# Changing a minibinder against a HIT domain-containing protein

The target is a HIT domain-containing protein from the Patescibacteria group.

Target sequence: MEDTIFMKIVRREIPAEIVYEDADTLAFLDVKPTTPGHTLVMPKKLAENIFDVEEKDLEAVMRTVRKIAPAVRDAVGAHGVHINSNHGEAAGQLVPHLHFHIIPRLSREEFSNWPQKNYLAGVAAEIAAKIRANLA

Starting binder: SSKRAYLNFLLRKHSRMVDARKKFKAGKISAEEAKKRALETIEEAYEKGKEEDKPKFAEALKIIDDNEELSLDDLEEIKDIVGYVILSNI

Structure prediction before any mutation:
Amino acid sequence: MEDTIFMKIVRREIPAEIVYEDADTLAFLDVKPTTPGHTLVMPKKLAENIFDVEEKDLEAVMRTVRKIAPAVRDAVGAHGVHINSNHGEAAGQLVPHLHFHIIPRLSREEFSNWPQKNYLAGVAAEIAAKIRANLA
Amino acid sequence: SSKRAYLNFLLRKHSRMVDARKKFKAGKISAEEAKKRALETIEEAYEKGKEEDKPKFAEALKIIDDNEELSLDDLEEIKDIVGYVILSNI
């Protein structure tokens, strides 16, 4: 899909509660928030996810995330934020347009974050070696 | 996935509303034709839409039913209802 839902918001074809915009980025409220103030931040230049985005466009998005996260947190009286982004269908990416979530948190007990598991002996070292090899 | 297929379906309905409003604004279709396209679009969205989305499509159908002719503002409101449903499914 070359045209995305988020491109329609950039063009104002779909209305949204826009909280920040500059030349490169747009931020708006999720309409079904995980918590009040749940905000989406995205580049205006279409990139599907972290695997195909140009470095400068990713940098612009992350500057906006850093800039607005305190405002989002403080607007709802939160004590922290969870920032995440899904890349690829297996990771739960639904809209093929790079975006980051800023999700205000009042306390750790509100949600479980990630399941925690253990490695069998030697497996972590094997995986780490493979990662380093792929970066060479 | 079925979620992506549904979003693509909704995007097509939204695009039909964008196109109908644009052509009506440009004088390329009549008010009668604009209403016909809006009705066809929203009836299909209602019929094939998820149960949780049907109340929103019913709101759009009410706008269509309440007005013998749809204004540019009516068409915009119907389009925005579809847009809201799209956003609620991402």

Every structure and binding change here is a computational prediction, not an observation.

## Mutant 1

Q: Does the R4K, S15D mutant outperform the starting binder, our first baseline?

A: Yes, it is predicted to bind better. Binder Ser15, in helix 1, hydrogen-bonds to target Lys8, and Asp15 turns that link into a salt bridge. Position 4 only grazes the target as either Arg or Lys. The charge pair is the likelier explanation, though the changes are not separated. Both enter the baseline.

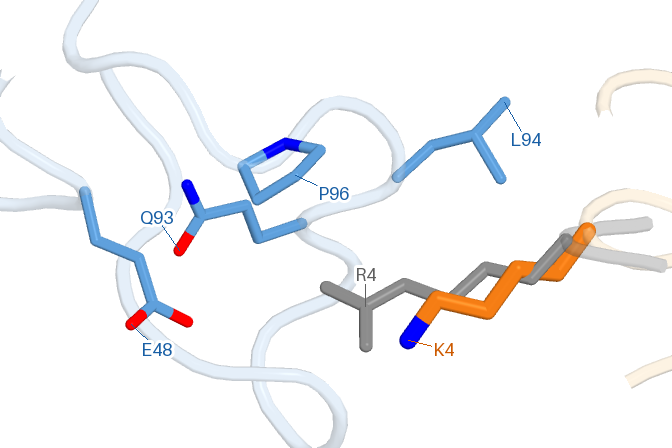
R4K near target Gln93 and Leu94, with the old side chain gray, the new one orange and target residues blue. These views use one predicted model apiece and draw its polar contacts as dashes; the text follows the consensus of the predictions, so the two can differ.

## Mutant 2

Q: Is the S1R, Y84K, N89H mutant worse at binding than the baseline?

A: Yes, it is predicted to be worse. Binder Tyr84, in helix 4, rests against target Val31, while Lys84 finds no lasting partner. Binder Ser88 also loses target Lys32, and positions 1 and 89 contribute little before or after. Lost packing may outweigh a new hydrogen bond from binder His14 to target Lys8. The baseline stays.

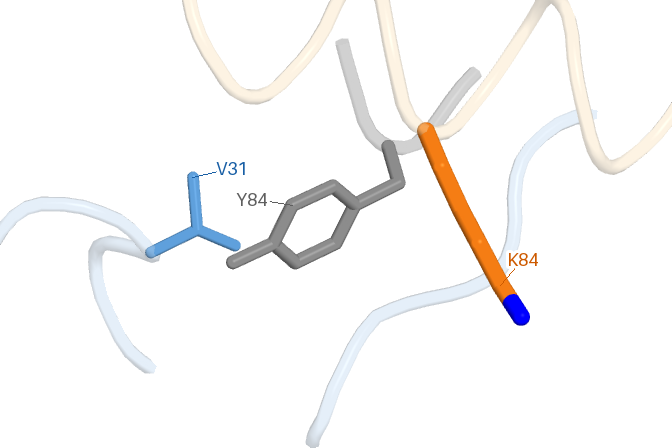
Y84K beside target Val31.

## Mutant 3

Q: Suppose we introduce L7M, L11E and L87P. What happens to binding?

A: It would probably weaken sharply, and no reliable complex emerges. In the baseline, binder Leu7 meets target Ile5 and Leu94, Leu11 meets target Ile5 and Lys8, and Leu87 meets target Ile9, Ile14 and Val31. Glutamate brings charge to a greasy surface and proline disrupts helices, but we cannot apportion the blame.

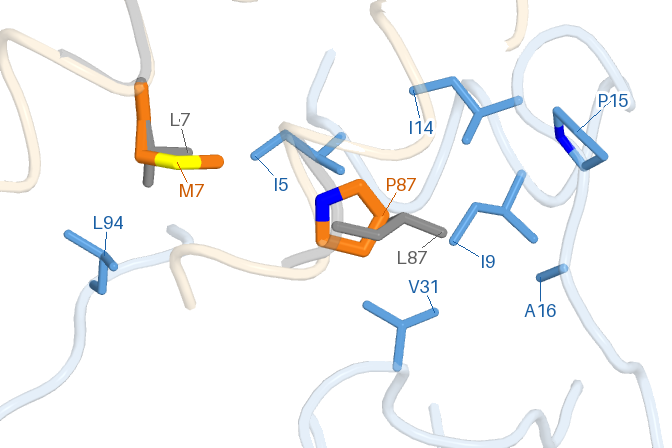
L87P and L7M laid onto the baseline's pose, near target Ile5, Ile9, Ile14, Val31 and Leu94.

## Mutant 4

Q: Does the K3I, L87D mutant outperform the baseline?

A: No, it is predicted to fall far short, with no dependable placement on the target. Binder Lys3 had leaned on target Leu94, and Leu87 had occupied the hydrophobic patch around target Ile9. Burying a carboxylate there would be costly, making Asp87 the stronger suspect.

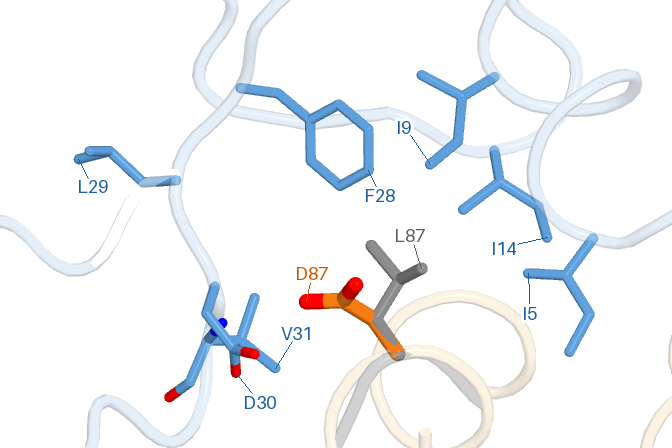
L87D laid onto the baseline's pose, among target Ile9, Ile14 and Val31.

## Mutant 5

Q: Is the K4R, L11N, I86E mutant worse than the baseline?

A: Yes, far worse in the prediction, and its binding mode is uncertain. K4R restores the starting residue at a marginal contact. Binder Leu11 and Ile86 both cover target Ile5, so making them polar plausibly strips that side chain of its hydrophobic partners.

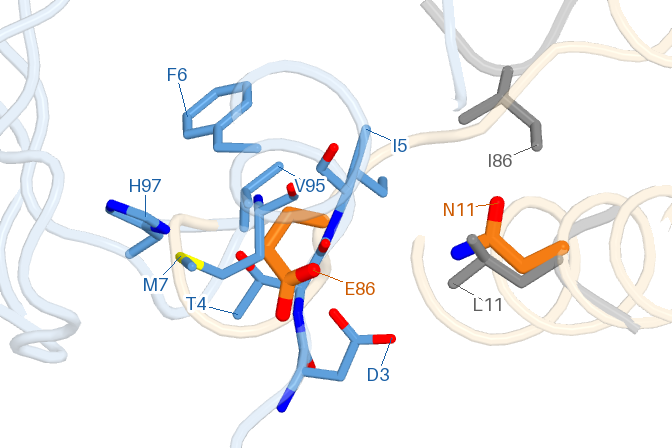
L11N and I86E laid onto the baseline's pose, near target Ile5, Phe6 and Val95.

## Mutant 6

Q: Suppose we introduce Y84D alone. What happens?

A: Binding would likely weaken greatly, with no trustworthy arrangement of the chains. This time a single change is responsible. Binder Tyr84 offers target Val31 a broad ring, which a short, charged aspartate presumably cannot replace. Lysine's loss of that contact in mutant 2 fits the same reading.

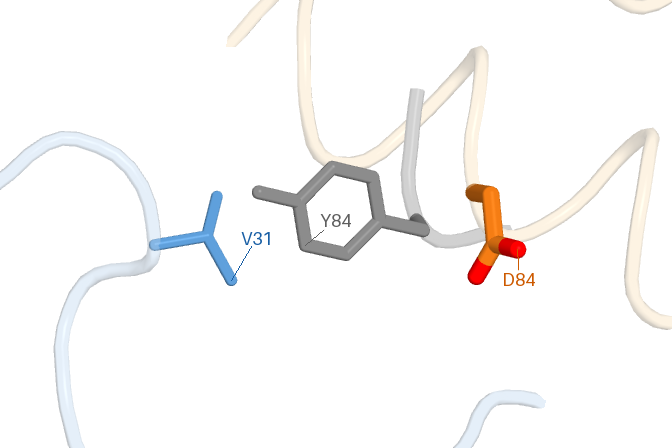
Y84D beside target Val31.

## Mutant 7

Q: Does the G49A, K56D, D80N mutant outperform the baseline?

A: No, they are predicted to perform alike. Binder positions 49, in a loop, and 56, in helix 3, stay clear of the target. Asn80 lies against target Pro15 as Asp80 does, suggesting that this contact needs no charge. None of these changes is kept.

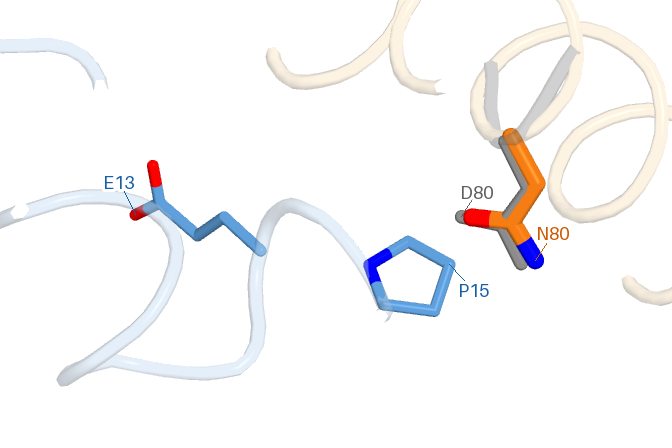
D80N near target Glu13 and Pro15.

## Mutant 8

Q: Is the L87R, I90K mutant worse than the baseline?

A: Yes, predicted binding is far worse, and the model cannot place the binder reliably. Binder Ile90, the last residue, normally nestles against target Phe6 and Val95. Both changes put positive charge where hydrophobic side chains meet, so either could be damaging.

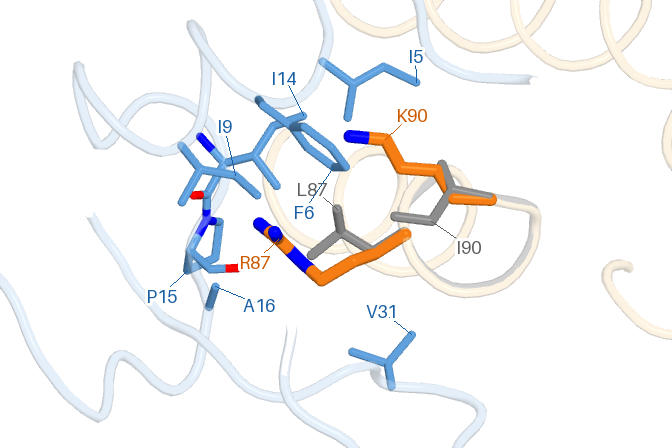
L87R and I90K laid onto the baseline's pose, near target Phe6, Ile9, Ile14 and Val31.

## Mutant 9

Q: Suppose we introduce D15K and N89Q. What happens?

A: Binding would probably weaken. Binder Lys15 gives up the salt bridge to target Lys8 and gains no stable contact, while position 89 still only brushes target Leu94. Together with mutant 1, this points to a preference for negative charge opposite that lysine.

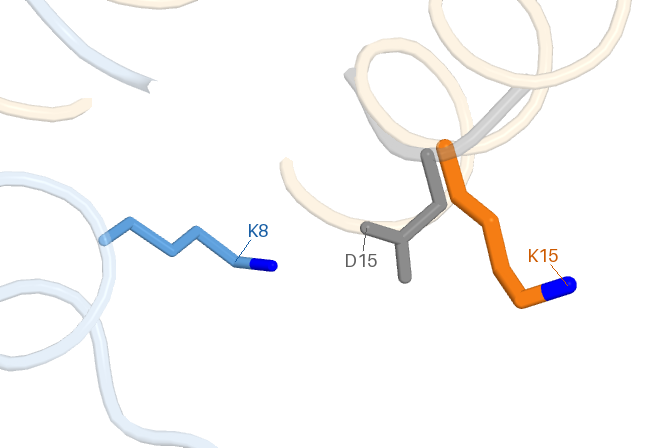
D15K beside target Lys8.

## Mutant 10

Q: Does the S1Q, L87M, N89G mutant outperform the baseline?

A: No, it is predicted to underperform. Binder Met87 keeps leucine's partners and also reaches target Ile5 and Phe28. However, binder Tyr84 loses target Val31, and binder Ile86 loses target Ile14. Positions 1 and 89 remain peripheral. The longer methionine may shift its neighbors, or glycine may loosen helix 4.

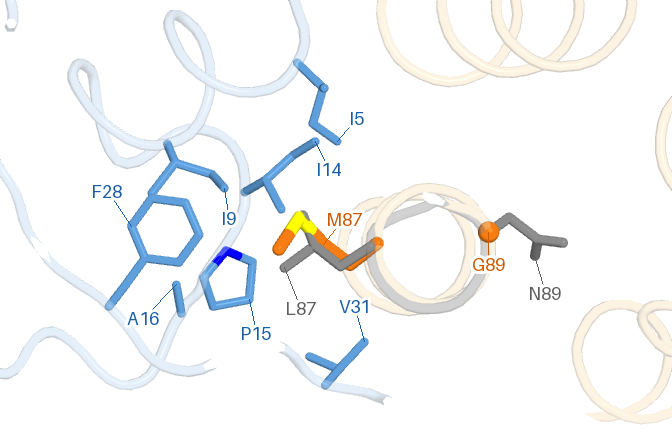
L87M and N89G, with target Ile5, Ile9, Ile14, Phe28 and Val31.

## Mutant 11

Q: Is the I86A mutant worse than the baseline?

A: No, it is predicted to be far better. Binder Ile86 presses against target Ile5 and Ile14, whereas Ala86 merely skims Ile5. Meanwhile, binder Leu87 gains contact with that same Ile5. A reasonable inference is that isoleucine crowds the interface, and that small, helix-friendly alanine lets its neighbor settle in. I86A joins the baseline.

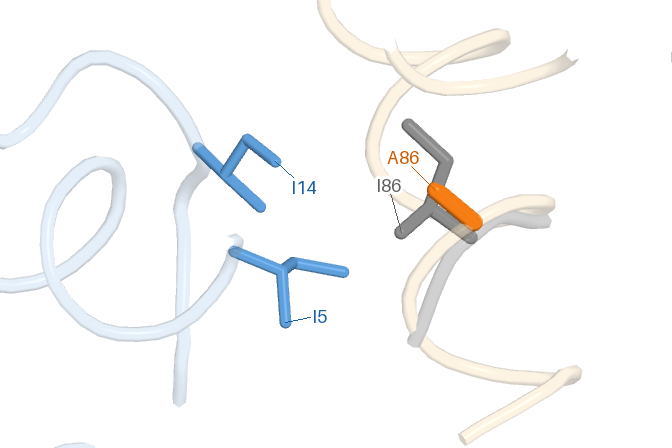
I86A beside target Ile5 and Ile14.

## Mutant 12

Q: Suppose we introduce K79M and L87Y. What happens?

A: Binding would likely weaken greatly. Binder Met79 cannot make Lys79's hydrogen bond to the backbone of target Glu13. Binder Tyr87 loses target Ile5, but reaches Ala16 and Phe28 and hydrogen-bonds to the backbone of Leu29. The lost bond could be the cost, as could fitting a hydroxyl into this hydrophobic patch.

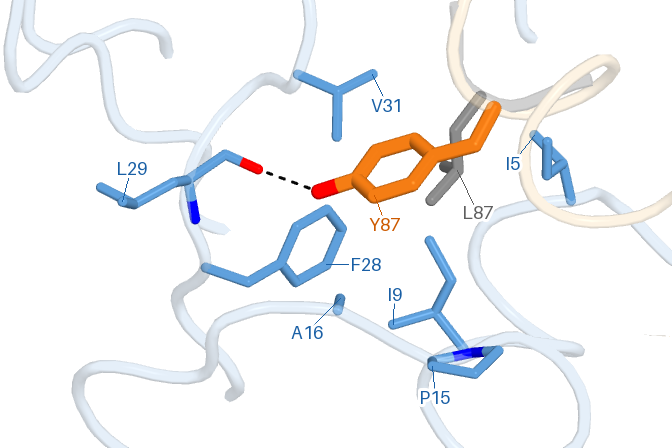
L87Y among target Ile5, Ile9, Ala16, Phe28, Leu29 and Val31.

## Mutant 13

Q: Does the D80N, A86S mutant outperform the baseline?

A: No, its predicted binding is weaker. Binder Asn80 keeps target Pro15, and Ser86 skims target Ile5 as alanine does, so the contacts explain little. Since D80N seemed harmless in mutant 7, suspicion falls on serine, which is more polar and less suited to a helix.

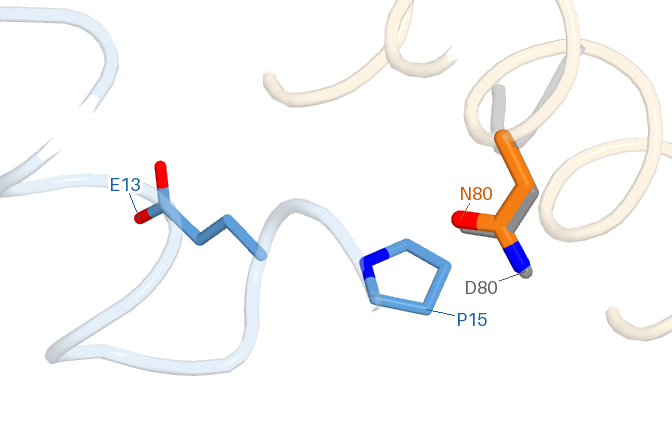
D80N near target Glu13 and Pro15.

## Mutant 14

Q: Is the L87F mutant worse than the baseline?

A: No, they are predicted to be comparable. Binder Phe87 keeps target Ile9 and Val31, and trades Ile5 and Ile14 for Phe28. The patch apparently accepts a ring, so bulk alone is unlikely to explain mutant 12. The baseline retains Leu87.

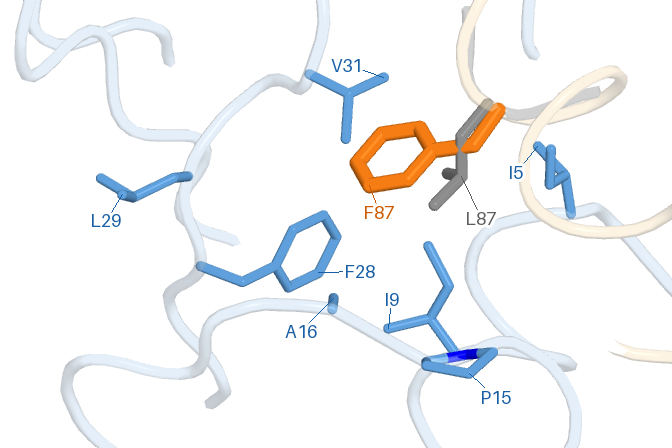
L87F among target Ile5, Ile9, Phe28 and Val31.

## Mutant 15

Q: Suppose we introduce L11I and D80E. What happens?

A: Binding would probably weaken sharply. Binder Ile11 hardly reaches target Ile5 and Lys8, where leucine fits snugly. Binder Glu80 keeps target Pro15, but neighboring Lys79 loses its bond to target Glu13. Either loss may matter, and even chemically similar residues can differ importantly in branching and length.

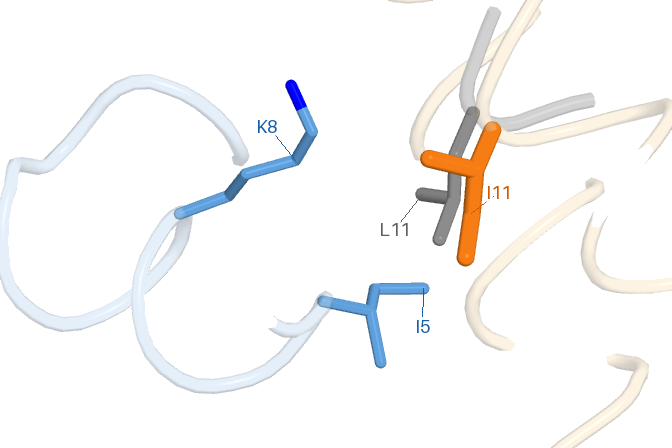
L11I beside target Ile5 and Lys8.

## Mutant 16

Q: Does the L7F mutant outperform the baseline?

A: No, it is predicted to bind less well. In the current baseline, binder Leu7 lies against target Leu94, while Phe7 meets target Ile5 instead. The ring seems a poorer fit, abandoning one partner for another that binder Leu11 and Leu87 already cover.

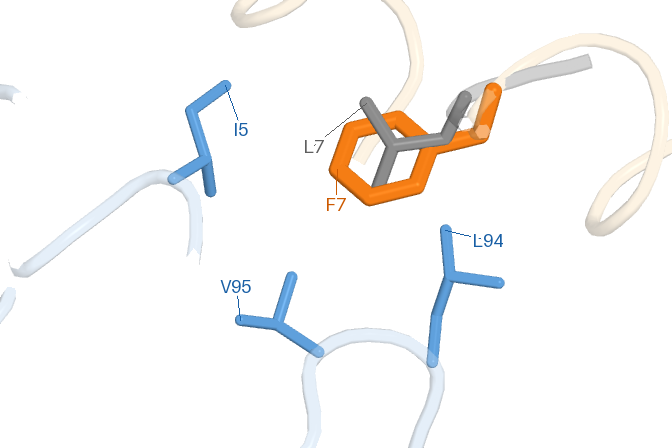
L7F near target Ile5, Leu94 and Val95.

## Mutant 17

Q: Is the V18H, A26E, D80N mutant worse than the baseline?

A: No, it is predicted to be better. Binder Val18 has no lasting target contact, but the longer, polar His18 reaches target Glu13. Binder Glu26 stays off the interface, and Asn80 keeps target Pro15. His18 is the plausible contributor, though it is never tested alone. All three changes are kept.

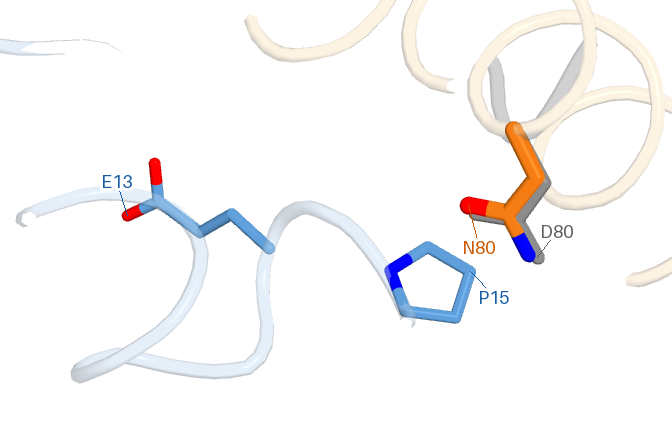
D80N near target Glu13 and Pro15.

## What the target wants

Mutant 17 is the best design overall, carrying R4K, S15D, V18H, A26E, D80N and I86A. It is predicted to bind far better than the starting binder, with a confidently modelled interface.

Final binder: SSKKAYLNFLLRKHDRMHDARKKFKEGKISAEEAKKRALETIEEAYEKGKEEDKPKFAEALKIIDDNEELSLDDLEEIKNIVGYVALSNI

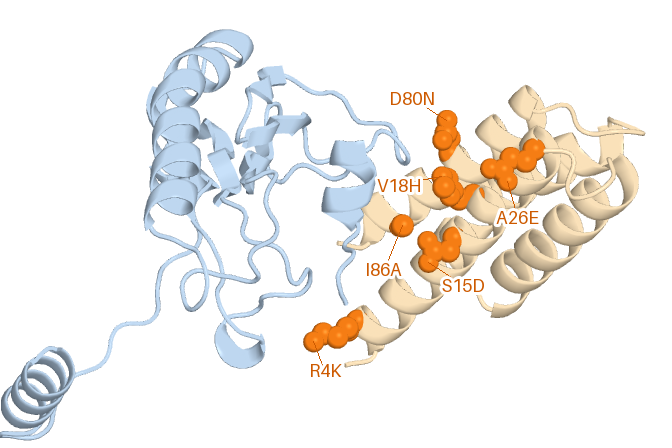
The final complex, with the target pale blue, the binder pale orange and side chains that differ from the start as orange spheres.

The predictions favor a hydrophobic center built from binder helices 1 and 4. Leu87 covers target Ile5, Ile9, Ile14 and Val31, and phenylalanine serves about as well. Around it, binder Leu7 meets target Leu94, Leu11 meets target Ile5 and Lys8, Tyr84 meets target Val31, and Ile90 meets target Ile5, Phe6 and Val95. Binder position 86 does best small and nonpolar, as alanine.

At the edge, the predictions favor binder Asp15 opposite target Lys8, despite target Asp3 nearby. They also favor keeping binder His14 and Lys79 bonded to the backbone of target Glu13, probably helped by His18 alongside. Binder position 80 accepts aspartate or asparagine against target Pro15.

They argue against charge or proline in the hydrophobic center, lysine at binder position 15, a ring at 7 and isoleucine's bulk at 86. Extra contacts alone do not ensure better predicted binding, and removing atoms can help neighboring side chains fit.